The starting design was a 63-residue, three-helix minibinder modelled against a SnoaL-like domain-containing protein from Actinomycetes.

Target sequence: MSEIIEATELAARRLLIDYTRDMAQSDEDPALIVDRTMTDDVVWVTNGTALTRDQLIAHAAPARKNATDGEMLIDELLVDGSRFAARCRLVAEHRKLGRVSMDWILTGEVAEDGRVRRIHQLTRST

Starting binder sequence: MTKEEQERKNRELLSFLEFYIAFYAAEDFEQMIKDYDLSPSQVKVAREVIKELRKLEEENAKQ

The predicted pose of the binder on its target:
Amino acid sequence: MSEIIEATELAARRLLIDYTRDMAQSDEDPALIVDRTMTDDVVWVTNGTALTRDQLIAHAAPARKNATDGEMLIDELLVDGSRFAARCRLVAEHRKLGRVSMDWILTGEVAEDGRVRRIHQLTRST
Amino acid sequence: MTKEEQERKNRELLSFLEFYIAFYAAEDFEQMIKDYDLSPSQVKVAREVIKELRKLEEENAKQ
């Protein structure tokens, strides 16, 4: 197995599982979580909208308040060199809405230091 | 408002919902405006979404 492919798969799983869990379900400073997961020059586009580092950080508070017991389920993960594509489901218990789910379909790229440099993502609720 | 303009507004509203609904409750509307620095036109669209979200929250609470 290529060492680059193994590193890319690990980084992708850390983003999809660990990052999403830590932002929503930990008490850690979300700026630290973002900075260890993504490069300083990261590009993250969701549904056509580019998100800033400050907006990624700001997301933790509402997620921690409202979307408890969340879990990311990876249905497919494909790796080619430093790039990956994934199809996932985010499932959570929403404080006001009950059980919710969101489909994620995304592509990404991992930098040489193991942090994610690029994400282009489409999401759709239930 | 023309039919084309209403359809575009509805698509913008839907896209906005898809991104945010999993992480905010209707009571968090003002915080959402601040977190994403929403423009006045975005706030106008989001207000209609928040009305619908509040209805869903109320229906869920009745169960």

The binder's first helix set F19 against target T46 and F23 against target H59, A63 and L90. On its second helix, E27 and D28 formed salt bridges with target K65, while its third lay along target K96 and L97.

All structures and outcomes here come from computation, not measurement. Each variant was made from the best design up to that point, called the parent sequence.

## Variant 1: E57->Y

Judged against the parent sequence, E57->Y gave greatly diminished predicted binding. The glutamate, on binder helix 3, had rested against target K96 and L97, whereas the tyrosine variant could not be placed reliably. Losing a negative charge beside a lysine may have contributed.

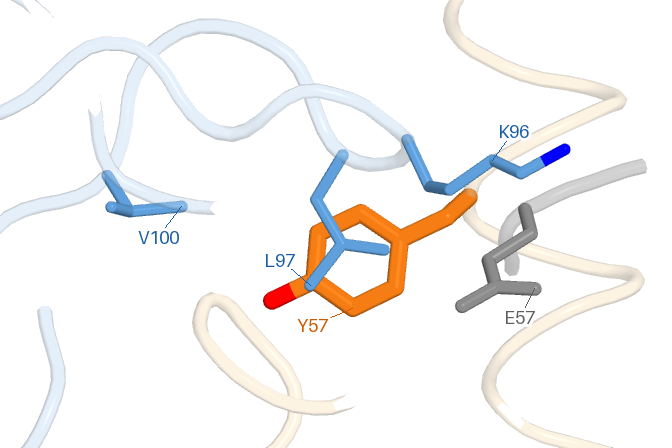
E57->Y overlaid on the parent's pose near target K96, L97 and V100, with the old side chain gray, the new one orange and target residues blue. Throughout, dashed lines are the polar contacts of just the one model drawn; the description keeps to bonds found in a majority of the models.

## Variant 2: I21->G/Y24->G

With I21->G/Y24->G, modelled binding appeared diminished. Binder I21 had only grazed the target, but Y24 had leaned on target P62 and made a backbone hydrogen bond to target H94. Glycine at 24 kept only faint contact, and interactions shifted elsewhere. Lost side chains or a more flexible backbone could be responsible, at either position.

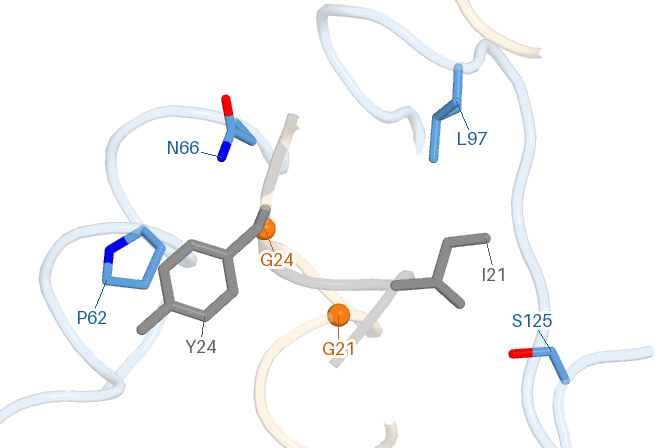
I21->G/Y24->G with target P62, N66, L97 and S125.

## Variant 3: A22->E

Relative to the parent sequence, A22->E made the design a far poorer predicted binder. This helix 1 alanine had sat just within reach of target A67, H94 and M102, and with glutamate no dependable binding arrangement emerged. A long, charged side chain probably fitted badly in this partly nonpolar spot.

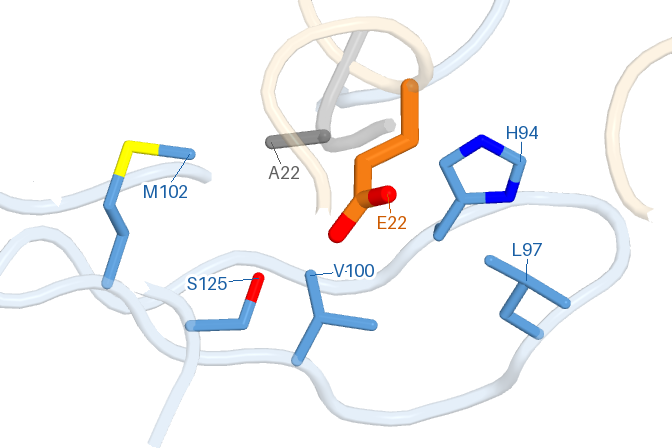
A22->E with target H94, L97, V100, M102 and S125.

## Variant 4: E57->W

Compared with the parent sequence, E57->W sharply reduced predicted binding. The glutamate's contacts with target K96 and L97 again gave way to an uncertain placement. Tyrosine and tryptophan fared alike, suggesting that an aromatic ring was a poor substitute for a flexible acid here.

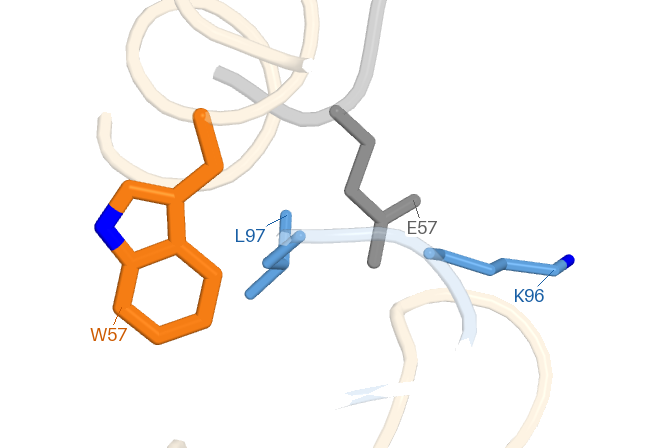
E57->W beside target K96 and L97.

## Variant 5: E18->L

In the presence of E18->L, computed binding appeared unaffected. On binder helix 1, glutamate had touched target R124 and hydrogen-bonded to the backbone of target S125. Leucine's side chain cannot make that bond and only brushed target M102, so the original contacts seemed dispensable. The edit was not kept.

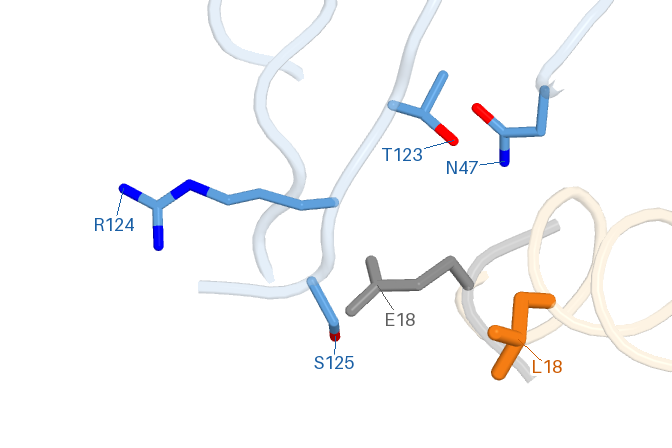
E18->L with target N47, T123, R124 and S125.

## Variant 6: E18->A

E18->A made the design a roughly equivalent predicted binder to the parent sequence. Alanine scarcely reached target S125, while binder A22 settled against target M102. The result again suggested little reliance on this side chain, and the parent stayed as it was.

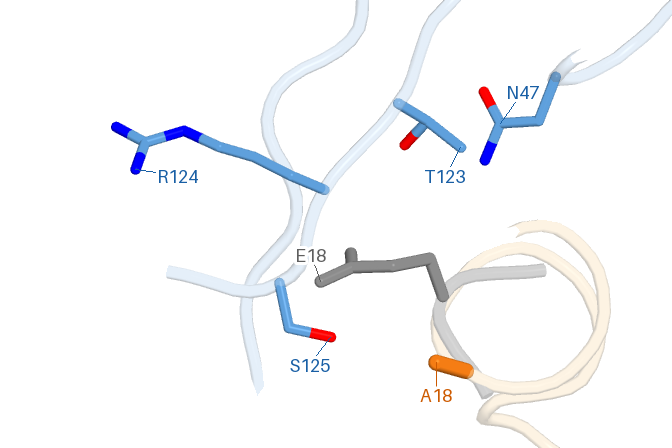
E18->A with target N47, T123, R124 and S125.

## Variant 7: F23->Y

Judged against the parent sequence, F23->Y conferred much weaker predicted binding. Phenylalanine had nestled among target H59, A63 and L90, its backbone hydrogen-bonded to target N66. Tyrosine adds only a hydroxyl, yet the binder's position became uncertain. The site plausibly lacked either room or a hydrogen-bonding partner for that group.

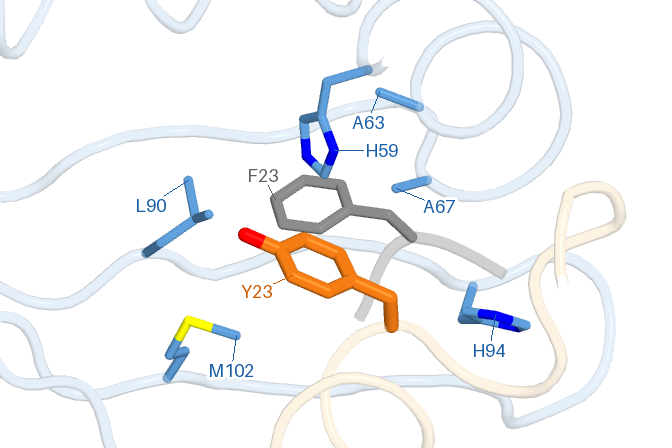
F23->Y overlaid on the parent's pose, with target H59, A63, A67, L90, H94 and M102.

## Variant 8: Y36->L/N60->W

With Y36->L/N60->W, modelled binding appeared weaker. Leucine in the binder's loop lost most of the tyrosine's contact with target Q55. On helix 3, tryptophan covered target K96, L97 and G98 but gave up the asparagine's hydrogen bond to the K96 backbone. Either loss could have mattered.

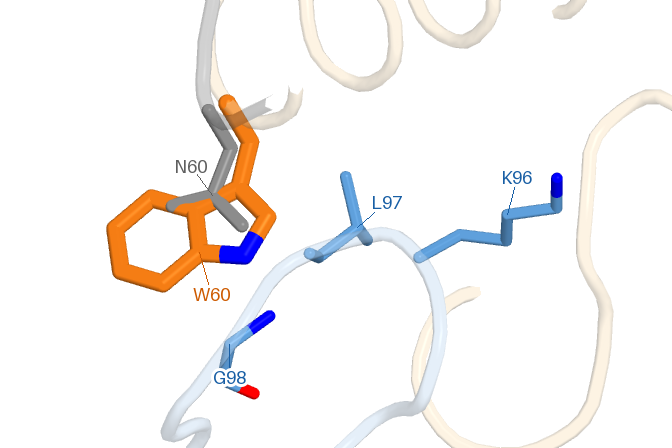
N60->W with target K96, L97 and G98.

## Variant 9: D28->Q

Relative to the parent sequence, D28->Q produced a much poorer predicted binder. The aspartate had made a salt bridge with target K65 and a hydrogen bond to target N66, and its replacement left no trustworthy model of the complex. Glutamine can hydrogen-bond but is neutral and longer, so charge, reach or both probably counted.

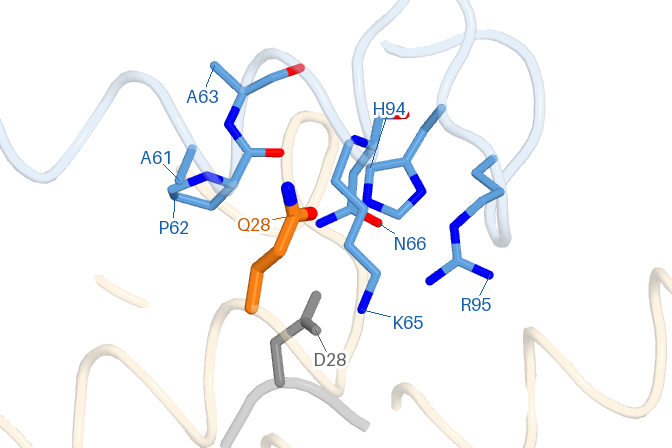
D28->Q overlaid on the parent's pose, with target residues including P62, K65, N66 and R95.

## Variant 10: L13->F/Y36->W

Set against the parent sequence, L13->F/Y36->W conferred improved predicted binding. Tryptophan maintained the contact with target Q55 using a broader ring, while neither residue at binder position 13 engaged the target steadily. Binder F16 gained contact with target T46, and binder E18 lost it with target R124. Neither edit could be credited alone, and both were carried forward.

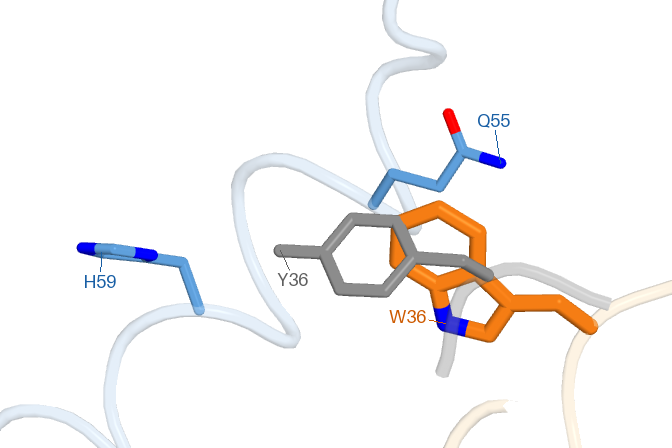
Y36->W with target Q55 and H59.

## Variant 11: L56->K

In the presence of L56->K, computed binding appeared essentially unchanged. Leucine and lysine alike only skimmed target L97, so this helix 3 position was probably peripheral enough to tolerate a charge. The parent sequence kept its leucine.

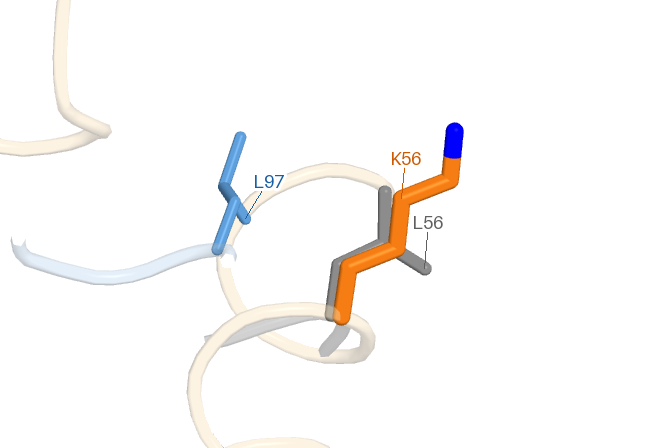
L56->K beside target L97.

## Variant 12: F19->G

Relative to the parent sequence, F19->G made the design a better predicted binder. The ring had pressed against target T46, M102, W104 and T123, whereas glycine made only light contact with target N47, M102 and T123. However, binder A22 now rested on target M102, so removing bulk may have let helix 1 sit more snugly. The edit joined the parent sequence.

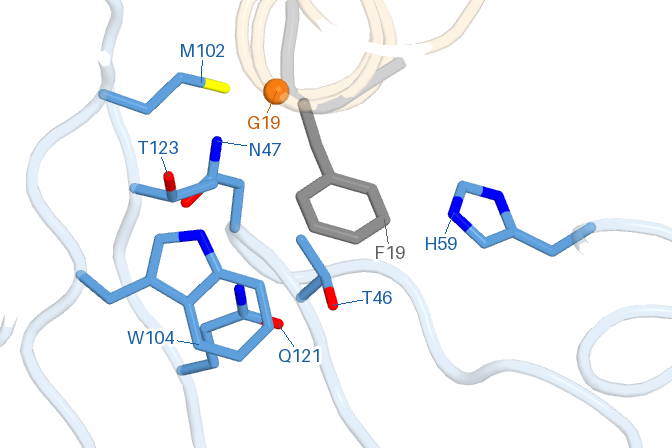
F19->G with target residues including T46, N47, M102, W104 and T123.

## Variant 13: E12->Y/E57->Y

Judged against the parent sequence, E12->Y/E57->Y greatly diminished predicted binding. Binder E12 had lain against target G48 and binder E57 against target K96, and the variant could not be positioned with confidence. E57->Y had been damaging by itself in an earlier parent, so this said little about E12->Y.

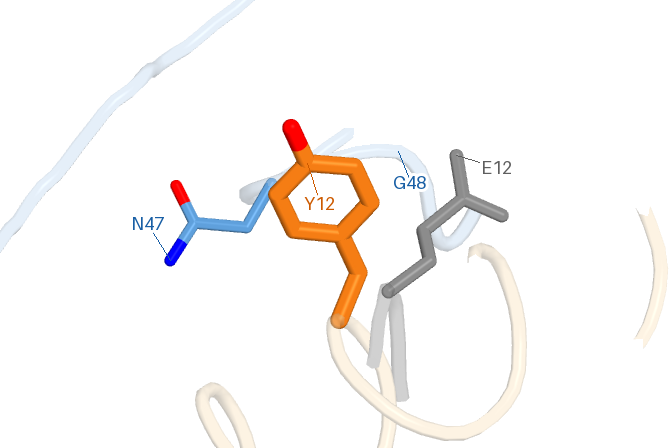
E12->Y overlaid on the parent's pose near target N47 and G48.

## Variant 14: E12->K/Y20->R

With E12->K/Y20->R, modelled binding appeared unaffected. Lysine preserved the contact with target G48 despite the reversed charge. Further along helix 1, arginine exchanged the tyrosine's contact with target H59 for glancing ones with target L51 and H59. The contacts did not explain why that cost nothing overall. Neither edit was retained.

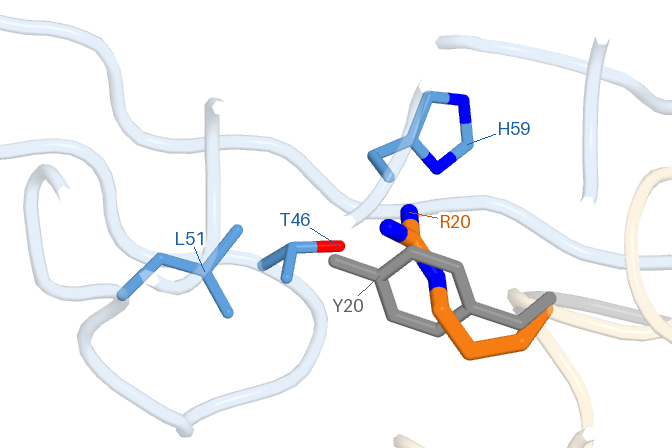
Y20->R with target T46, L51 and H59.

## Variant 15: E18->Y

E18->Y left the design about as good a predicted binder as the parent sequence. By now the glutamate only grazed target M102 and S125, and tyrosine likewise hardly reached S125. Binder E12 slipped away from target G48 without evident penalty. The edit was not carried forward.

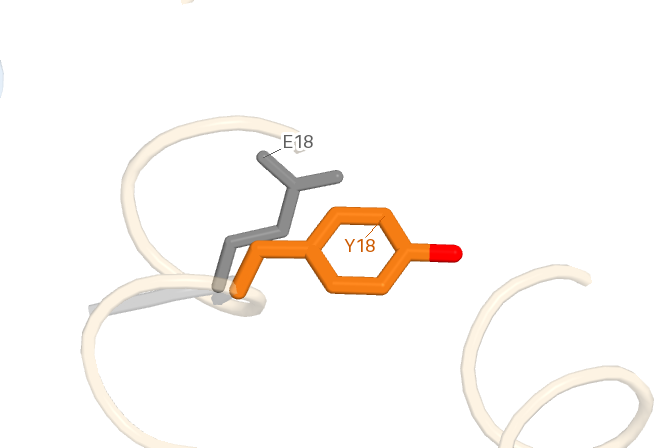
E18->Y, with no target residue near enough to draw.

## Variant 16: F13->S

Compared with the parent sequence, F13->S conferred weaker predicted binding. Phenylalanine had merely brushed target T49, but with serine its binder neighbours lost interactions: E12 with target G48, S15 with target N47 and F16 with target T46. A large hydrophobic residue may have steadied this stretch of helix 1.

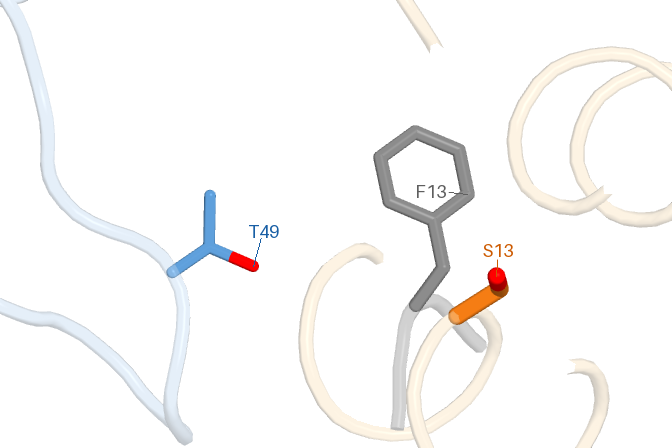
F13->S near target T49.

## Variant 17: F16->M

In the presence of F16->M, computed binding appeared enhanced. Methionine met the same target residues, T46, T49 and L51, but its flexible chain may have fitted them more comfortably. Binder E12 and S15 closed in on target N47, and the backbone of binder E18 hydrogen-bonded to target S125, although binder F23 lost touch with target L90. The edit was kept.

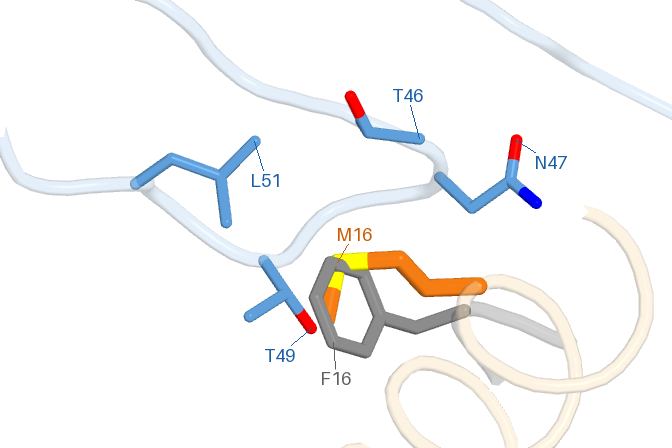
F16->M with target T46, N47, T49 and L51.

## Variant 18: Y24->T

Relative to the parent sequence, Y24->T made the design a far poorer predicted binder. Tyrosine had lain against target H59 and P62 and hydrogen-bonded to H59. Threonine retained only the backbone bond to target H94, and binder Y20 also lost its hydrogen bond to target H59. The short, branched side chain apparently could not replace the ring's reach, despite new contacts elsewhere.

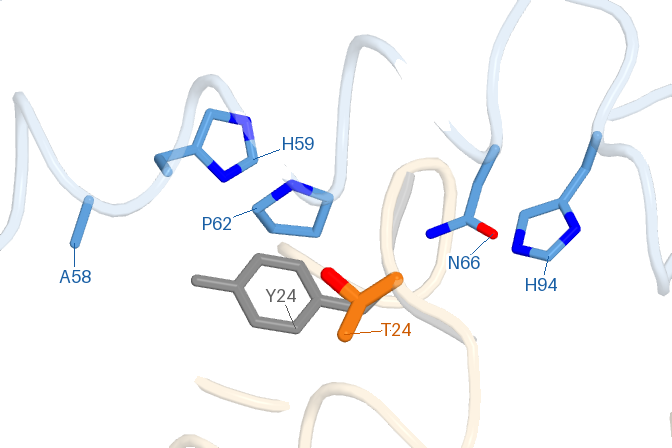
Y24->T with target A58, H59, P62, N66 and H94.

## What the predictions favor

The best design was variant 17, which carried L13->F/F16->M/F19->G/Y36->W. Its predicted binding was far better than the starting design's, and its interface was modelled with confidence.

Final binder sequence: MTKEEQERKNREFLSMLEGYIAFYAAEDFEQMIKDWDLSPSQVKVAREVIKELRKLEEENAKQ

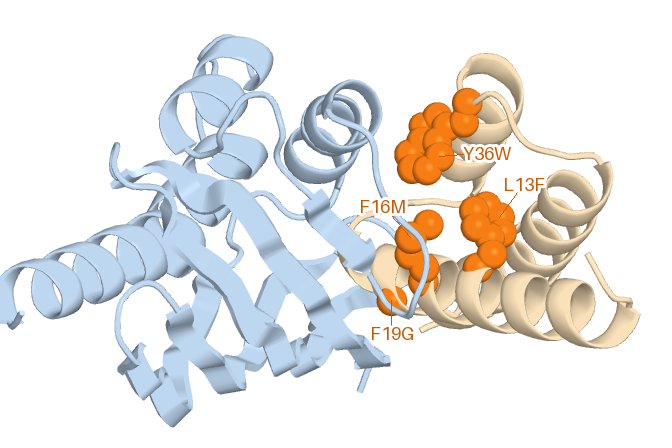
The final complex, with the target pale blue, the binder pale orange and side chains that differ from the start as orange spheres.

Along binder helix 1, the predictions favored fit over bulk: flexible methionine at 16 against target T46, T49 and L51, glycine at 19 beside target S125, and alanine at 22 against target M102. A large hydrophobic residue at 13 seemed to give indirect support, while position 18 accepted varied side chains.

At the centre, they favored binder F23 against target H59 and A63, and binder Y24 against target H59 and P62. Binder D28 supplied a short acid for target K65 and N66, alongside the salt bridges of binder E27, which was never varied. Binder W36 covered target L51, Q55 and H59, though its benefit was not isolated. On helix 3, E57 and N60 held the target's K96 and L97 region.

The binder changes to avoid, by these predictions, were serine at 13, glutamate at 22, an added hydroxyl at 23, a small residue at 24, neutral glutamine at 28 and a bulky aromatic at 57.